# A nanobody against 4-oxalocrotonate tautomerase

The starting design was a nanobody that set all three complementarity-determining regions (CDRs) against a largely helical face of 4-oxalocrotonate tautomerase from *Paraburkholderia phenazinium*. Nothing was tested at the bench: all structures and effects on binding were model predictions.

Target sequence: MPGISVNLSGTPNAALSRTVARELTSLTCTLLDKKPVNTTVAVQYIALEDWFINEQSLAELGKNSFRLTVSITEGTNTKFQIAAYHKAAFELLSKLLDEVHPHSNVHVVECSAAGYGYEGVTQEYRHQHAS

Starting nanobody: QVQLVESGGGLAKPGGSLRLSCVATGTSIRLSTLGWYRQAPGKDRELVAEIKPVGRTKYADSVKGRFTISRDDAKNAVYLQMSDLKSEDTAVYYCNIDAGELVGGGFITEDYWGQGTRVTVSS

A model of the two together, with the target as the first chain:
Amino acid sequence: MPGISVNLSGTPNAALSRTVARELTSLTCTLLDKKPVNTTVAVQYIALEDWFINEQSLAELGKNSFRLTVSITEGTNTKFQIAAYHKAAFELLSKLLDEVHPHSNVHVVECSAAGYGYEGVTQEYRHQHAS
Amino acid sequence: QVQLVESGGGLAKPGGSLRLSCVATGTSIRLSTLGWYRQAPGKDRELVAEIKPVGRTKYADSVKGRFTISRDDAKNAVYLQMSDLKSEDTAVYYCNIDAGELVGGGFITEDYWGQGTRVTVSS
């Protein structure tokens, strides 16, 4: 972990997806002390006509937006690291996108080790049976 | 310390071409929005062309189809290819780097400007 999920407004753009994945991996690893080999990024696009803020579409507003969700293991980061990450992530994505709406948001989700895993095995089990 | 080195300006005839270059040192342009602005005598500085980190471009209406902005992140450089030059294009041209940089304590932004290069288009 971390697991990163980002929704971007607009139409799919492979070059943007590659850049976002690379830059979010670097940002997350630098500011949250994570390893790139453990970091995953999924990028998804929502058409401007389908994304609403205060009942107006992004197409009507002439804006772009993003929603970033980052899952990390509970207890591995301080509130100061998380606060710095919120600020830096907004600034990074605002550099990569045009006309970013201020409602664009970041959610850092802390997961217990018993609540997530990979290969069908919880991280709590792996921690208890680590060599 | 960040430095911008502009080159390629000078004198051209109407219908001619010039290529402006701006090379940055002391910062990476990888996450920067890069631009060329111009200022004619007695007028405000105006955007000519802009290019985002992922390659999207924007042009002033007056130069669309005649000017092309490009970037080379490996060389830390931004270029403006100017074709079909007109007397109205006479101005001092400025390189702009709206930089973004990841540092140990966060993500910082800074705006850098070149000293300007003069382009004169006259018969």
């Amino acid at each position: 972990m971390p697991g990163i999920s980002v929704n971007l407004s607009g139409t799919p753009n492979a070059a943007l997806s590659r850049t976002v994945a690379r830059e979010l991996t670097s940002l997350t690893c630098t500011l949250l002390d994570k390893k790139p080999v453990n970091t995953t990024v999924a990028v998804q696009y929502i058409a401007l006509e389908d994304w609403f803020i205060n009942e107006q579409s992004l197409a009507e507003l002439g804006k772009n937006s993003f929603r970033l969700t980052v899952s990390i293991t509970e207890g591995t980061n301080t509130k100061f690291q998380i606060a710095a990450y919120h600020k830096a992530a907004f600034e990074l994505l605002s550099k990569l996108l045009d006309e970013v709406h201020p409602h664009s948001n970041v959610h850092v989700v802390e997961c217990s080790a018993a609540g997530y895993g990979y290969e069908g095995v919880t991280q709590e089990y792996r921690h208890q049976h680590a060599s | 310390q960040v430095q911008l080195v502009e080159s390629g300006g000078g004198l051209a005839k109407p219908g001619g071409s010039l290529r402006l270059s701006c090379v940055a040192t002391g910062t990476s342009i990888r996450l920067s929005t890069l631009g060329w602005y111009r200022q004619a005598p007695g007028k405000d500085r105006e955007l000519v062309a802009e290019i985002k980190p992922v390659g999207r471009t924007k042009y002033a209406d007056s130069v669309k189809g005649r000017f092309t902005i490009s970037r080379d992140d490996a060389k830390n450089a931004v270029y403006l290819q100017m074709s079909d030059l007109k007397s109205e294009d006479t101005a001092v041209y400025y390189c702009n780097i709206d930089a973004g940089e990841l540092v140990g304590g966060g993500f910082i932004t800074e705006d850098y400007w070149g000293q300007g290069t003069r382009v004169t288009v006259s018969s």

Both chains are numbered sequentially, without an antibody scheme. In CDR1, Leu31 rested on target Glu23 and Leu92, while Arg30 paired with target Glu23 near the like-charged Arg22. In CDR2, Val54 lay against target Leu16 and Thr19, and Lys52 and Arg56 formed salt bridges to target Asp98. In CDR3, Leu102 and Phe107 covered a mostly nonpolar surface, and the binder's own Asp98 paired with target Lys95. All changes below were to the binder.

## The helical face

The first step combined Leu31 to Lys, Val54 to Ser and Leu102 to Trp, and was predicted to be very harmful. No reliable pose emerged. Two nonpolar contacts had become charged or polar, and a bulky ring replaced the leucine lying on target Ser26, Leu27, Thr30 and Leu31. Any of these could have been responsible.

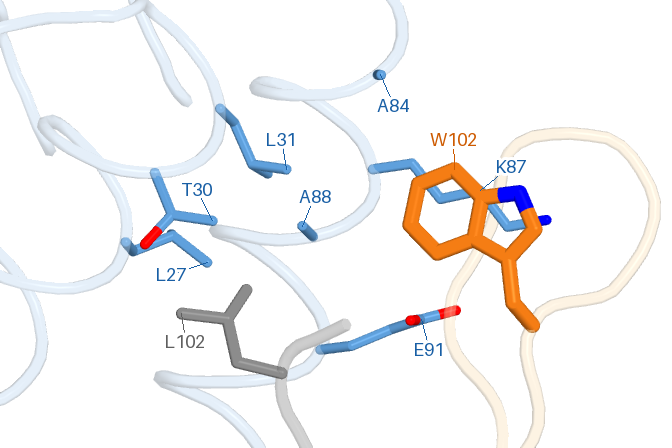
Leu102 to Trp, overlaid on the earlier pose near target Leu27, Thr30, Leu31 and Ala88, with the old side chain gray, the new one orange and target residues blue. In every panel, a dashed line is a polar contact in that particular model; the text follows the consensus of the predictions, so the two can differ.

Leu31 to Gln with Gly105 to Arg was also predicted to do great harm, leaving the placement uncertain. Glutamine may have been a poor partner for target Leu92, or arginine too large where glycine had skimmed target Leu31 and Ala84.

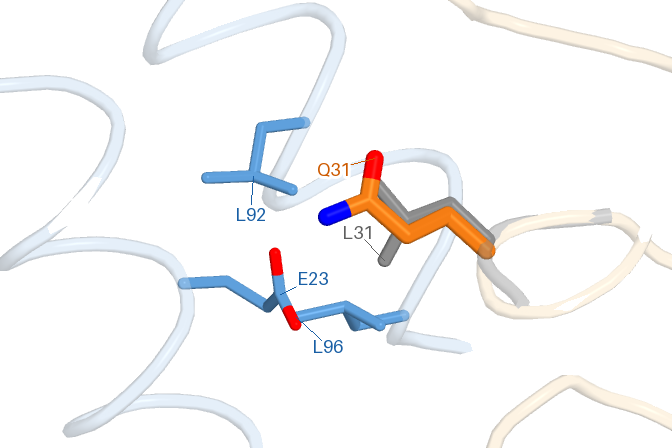
Binder Leu31 to Gln, overlaid on the earlier pose beside target Glu23, Leu92 and Leu96.

Step three, Ser28 to Thr and Val54 to Leu, was predicted to be helpful. Position 28 made no lasting contact in either form. Leu54 kept valine's partners, target Leu16 and Thr19, perhaps filling the space better, and binder Thr109 gained contact with target Glu91. Both changes were carried forward.

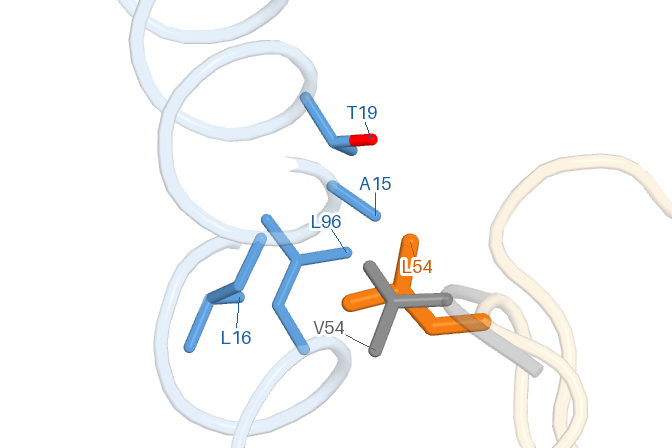
Val54 to Leu beside target Ala15, Leu16, Thr19 and Leu96.

Lys52 to Tyr, Pro53 to Asp and Leu102 to Ile came next, with a strongly harmful predicted effect. The model could not settle on a pose. The salt bridge from Lys52 to target Asp98 was no longer possible, a charge replaced a rigid proline near target Leu96, and position 102 stayed hydrophobic but branched differently.

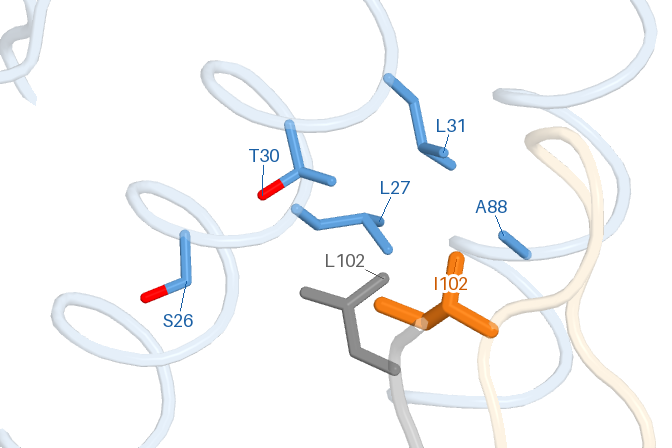
Leu102 to Ile, overlaid on the earlier pose among target Ser26, Leu27, Thr30 and Leu31.

## Target Lys95 and its surroundings

For Arg56 to Ser with Gly100 to Leu, the prediction was one of severe harm. Serine gave up the salt bridge to target Asp98, and leucine added bulk where glycine had only brushed target Lys95. With no dependable pose, the cause remained unclear.

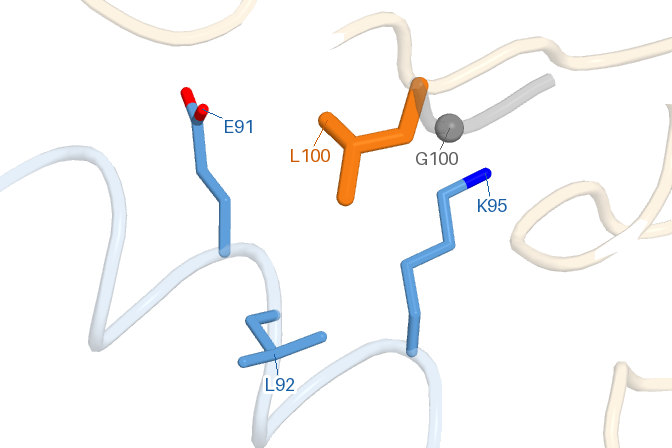
Gly100 to Leu near target Glu91, Leu92 and Lys95.

Step six made Leu54 to Met, Gly106 to Met and Phe107 to Thr, and was predicted to be very harmful. The complex was again poorly defined. Threonine probably could not cover target Ala88, Glu91, Leu92 and Lys95 as the ring had, although either methionine, near target Leu16 or Leu31, might have contributed.

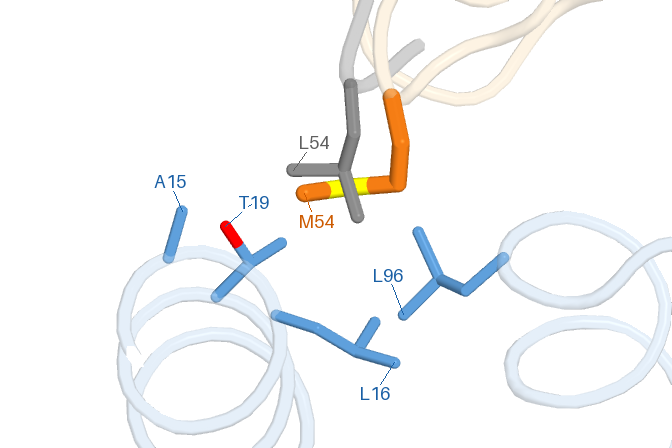
Leu54 to Met beside target Ala15, Leu16, Thr19 and Leu96.

Pairing Leu31 to Lys with Ala99 to Leu was likewise expected to be highly harmful, and gave no trustworthy pose. Lysine brought a charge toward target Leu92, even with Glu23 nearby as a possible partner. Leucine may have crowded a backbone that had hydrogen-bonded to target Lys95.

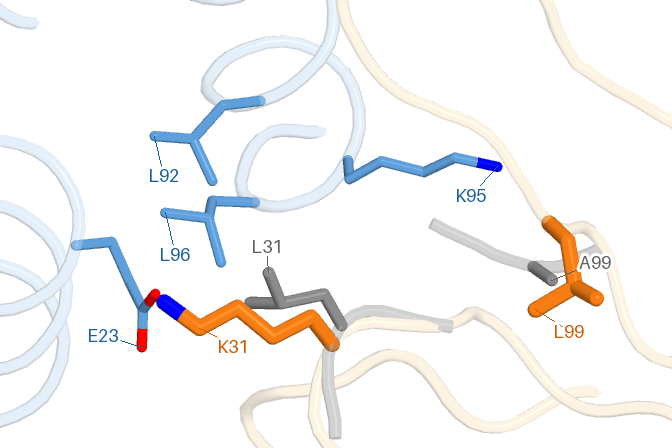
Binder Leu31 to Lys and Ala99 to Leu, overlaid on the earlier pose near target Glu23, Leu92, Lys95 and Leu96.

Step eight introduced Asp98 to Lys, Gly100 to Asp and Leu102 to Ala. The predicted harm was large, and the binder found no convincing position. Lys98 would have faced a like charge in target Lys95, Asp100 would have sat near target Glu91, and alanine removed most of the hydrophobic bulk at position 102.

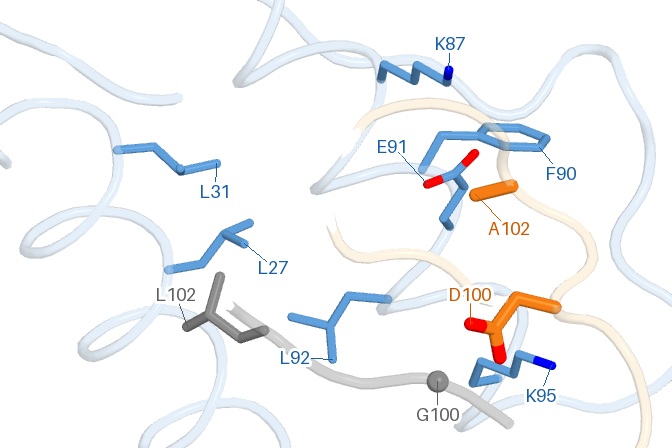
Leu102 to Ala and Gly100 to Asp, overlaid on the earlier pose near target Leu27, Leu31, Glu91 and Lys95.

Thr33 to Asp, Arg56 to Ser and Asp98 to Asn were together predicted to be helpful. Where threonine had made no stable contact, Asp33 formed a salt bridge to target Lys95. Asn98 kept its backbone hydrogen bond to that lysine and exchanged its salt bridge for another hydrogen bond, so the countercharge had effectively moved to CDR1.

Target Asp98 lost both salt bridges but accepted a hydrogen bond from Ser56, while binder Lys52 bonded to the backbone of target Ser94. Binder Leu54 traded target Leu16 for Leu96, and Ala99 lost its backbone bond to target Lys95. All three changes were kept, showing that Ser56, also present in step five, could be accommodated.

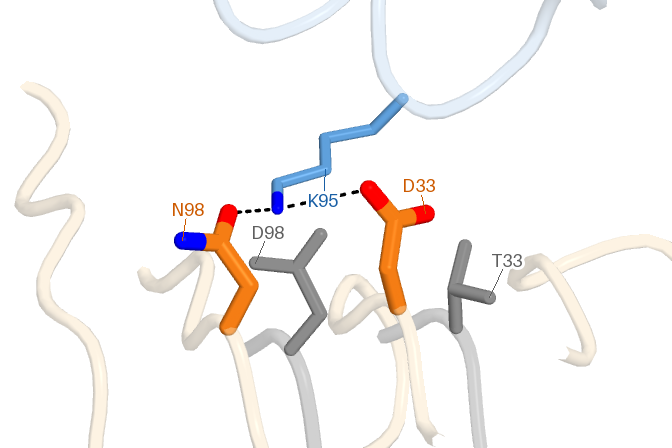
Binder Asp98 to Asn and Thr33 to Asp around target Lys95.

## CDR3 between target Leu27 and Glu91

Step ten, comprising Ile29 to Phe, Gly100 to Leu and Leu102 to Gln, was predicted to be very harmful. Position 29 stayed out of contact, and Leu100 settled against target Glu91 and Lys95. Gln102, however, held none of leucine's contacts, suggesting that an amide suited this largely nonpolar patch poorly.

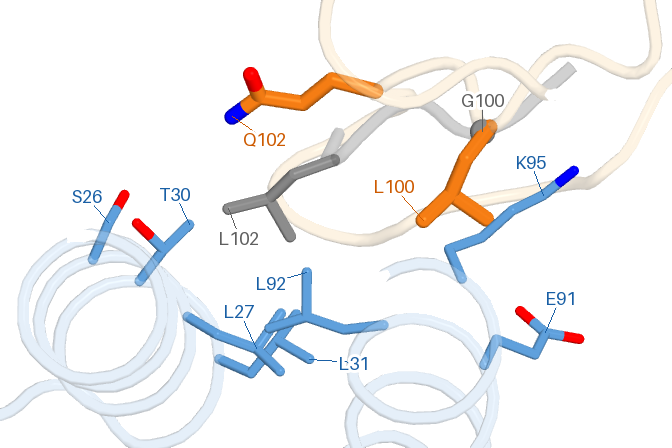
Leu102 to Gln and Gly100 to Leu near target Leu27, Thr30, Leu31, Glu91 and Lys95.

Ser56 to Pro, Asn98 to Asp and Leu102 to Gln followed, and the model judged them severely harmful. The pose shifted. Gln102 touched target Leu27 and hydrogen-bonded to Glu23, Ser26 and nearby backbone, and binder Asp98 regained its salt bridge. These gains apparently did not offset the lost hydrogen bonds from position 56 to target Asp98 and from Lys52 to target Ser94.

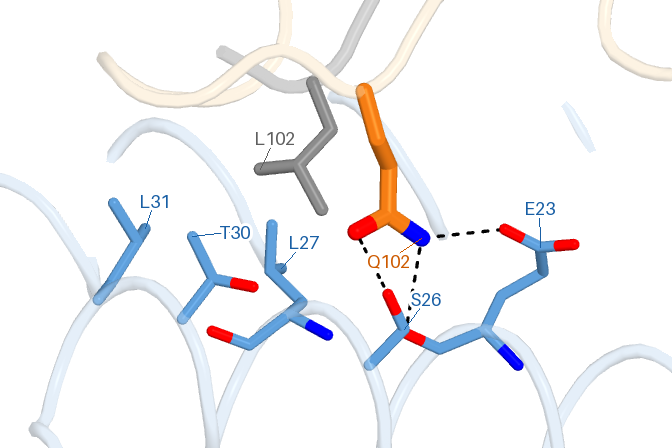
Leu102 to Gln beside target Glu23, Ser26, Leu27, Thr30 and Leu31.

Gly100 to Leu and Leu102 to Gln, made alone as a pair, were predicted to be very harmful too. Leu100 again reached target Glu91 and Lys95, while Gln102 only grazed target Leu27 and Thr30. Phe29 was therefore not needed for the kind of decline seen in step ten.

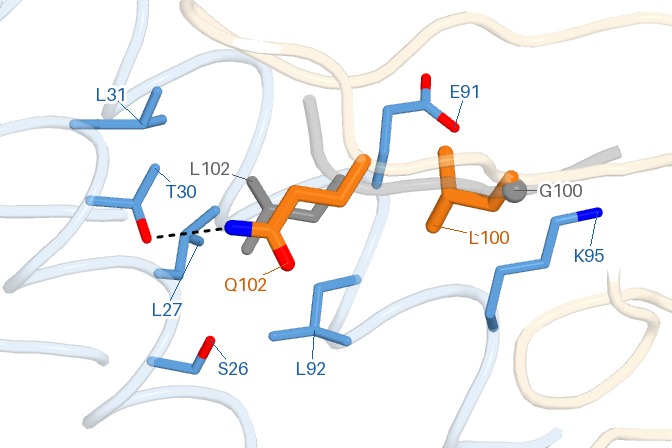
Leu102 to Gln and Gly100 to Leu, with target Ser26, Leu27, Thr30, Glu91 and Lys95.

Step thirteen joined Ile29 to Phe, Gly100 to Leu and Gly104 to Arg, a combination predicted to be helpful. Phe29 made no lasting contact, and Arg104, like the glycine, stayed at the margin near target Leu31. Leu100 lay against target Glu91 and Lys95, probably using their aliphatic stems. Binder Phe107 left those residues and gained target Leu27, Leu54 regained target Leu16, and Leu102 lost only target Ser26.

All three changes were retained. Because step ten shared Phe29 and Leu100, the contrast pointed to Gln102 as the earlier liability, though Arg104 also differed.

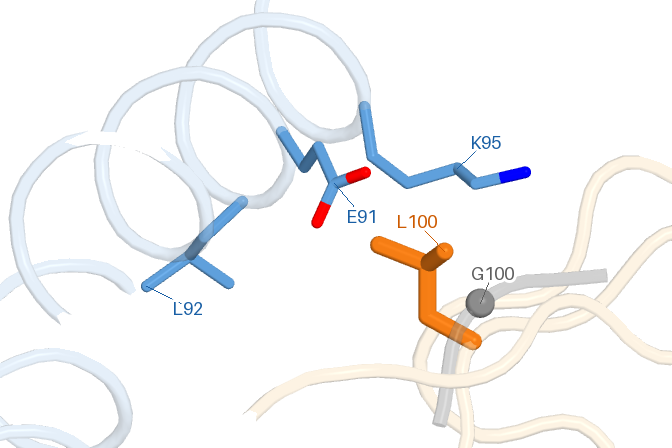
Gly100 to Leu against target Glu91, Leu92 and Lys95.

## The patches at target Leu16 and Ala88

Leu54 to Gly, Gly105 to His and Phe107 to Glu were predicted to be greatly harmful relative to the best design so far. No credible pose remained. Glycine removed the side chain covering target Leu16 and Thr19, histidine added bulk near target Ala84, and glutamate placed a charge against target Leu27, Ala88 and Leu92.

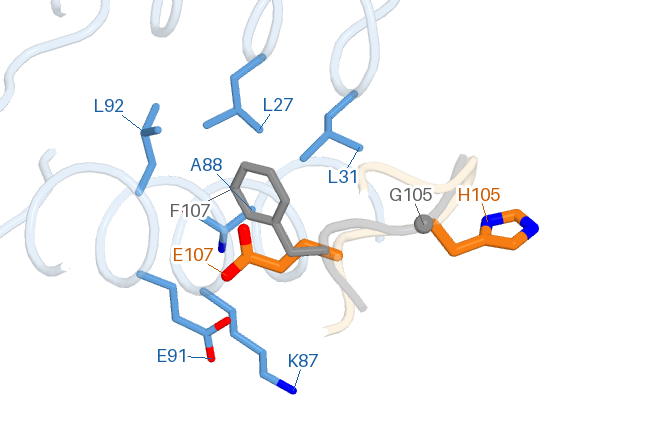
Phe107 to Glu and Gly105 to His near target Leu27, Leu31, Ala88 and Leu92.

With Pro53 to Leu, Leu54 to Phe and Phe107 to Leu, the predicted effect was harmful, though less so. Phe54 added target Ala15 and Leu96 to its contacts, and Leu107 kept the ring's partners. However, Leu53 lost proline's contact with target Lys95, and binder Lys52, Leu100 and Leu102 parted from target Ser94, Glu91 and Leu31, respectively. Keeping these positions hydrophobic was apparently not enough.

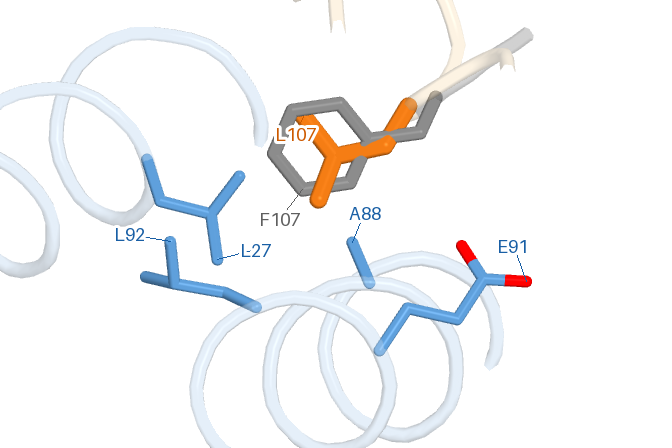
Phe107 to Leu beside target Leu27, Ala88, Glu91 and Leu92.

## What the target asks of a binder

The best design came from step thirteen and carried Thr28, Phe29, Asp33, Leu54, Ser56, Asn98, Leu100 and Arg104. It was predicted to be far better than the start, with moderate confidence in its interface.

Final nanobody: QVQLVESGGGLAKPGGSLRLSCVATGTTFRLSDLGWYRQAPGKDRELVAEIKPLGSTKYADSVKGRFTISRDDAKNAVYLQMSDLKSEDTAVYYCNINALELVRGGFITEDYWGQGTRVTVSS

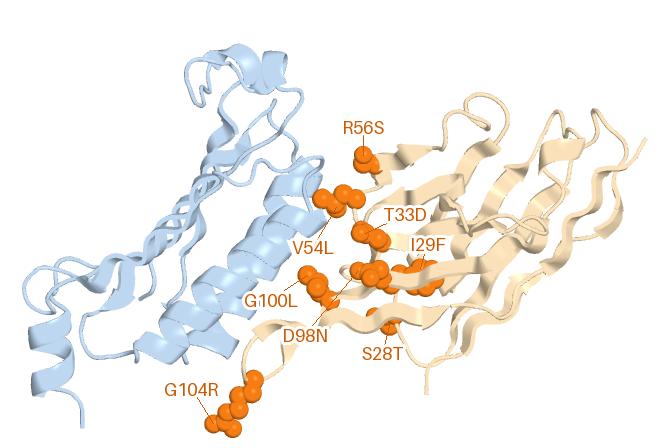
The final complex, with the target pale blue, the binder pale orange and side chains that differ from the start as orange spheres.

Since changes came in groups, individual preferences remained inferences. The predictions favored well-fitted nonpolar side chains on the helices: binder Leu31 on target Leu92, Leu54 on Leu16 and Thr19, Leu100 on Glu91 and Lys95, Leu102 on Leu27, Thr30 and Leu31, and Phe107 on Leu27, Ala88 and Leu92. They also favored polar partners around target Lys95, supplied by an acid at position 33 and an amide at 98, with Pro53 alongside. Binder Lys52 bonded to the nearby target backbone, and Ser56 to target Asp98.

The predictions argued against polar or charged residues at binder positions 31, 102 and 107, against serine or glycine at 54, and against a positive charge facing target Lys95. Every design that replaced Leu102 fared much worse, whether the substitute was larger, smaller, differently branched or polar.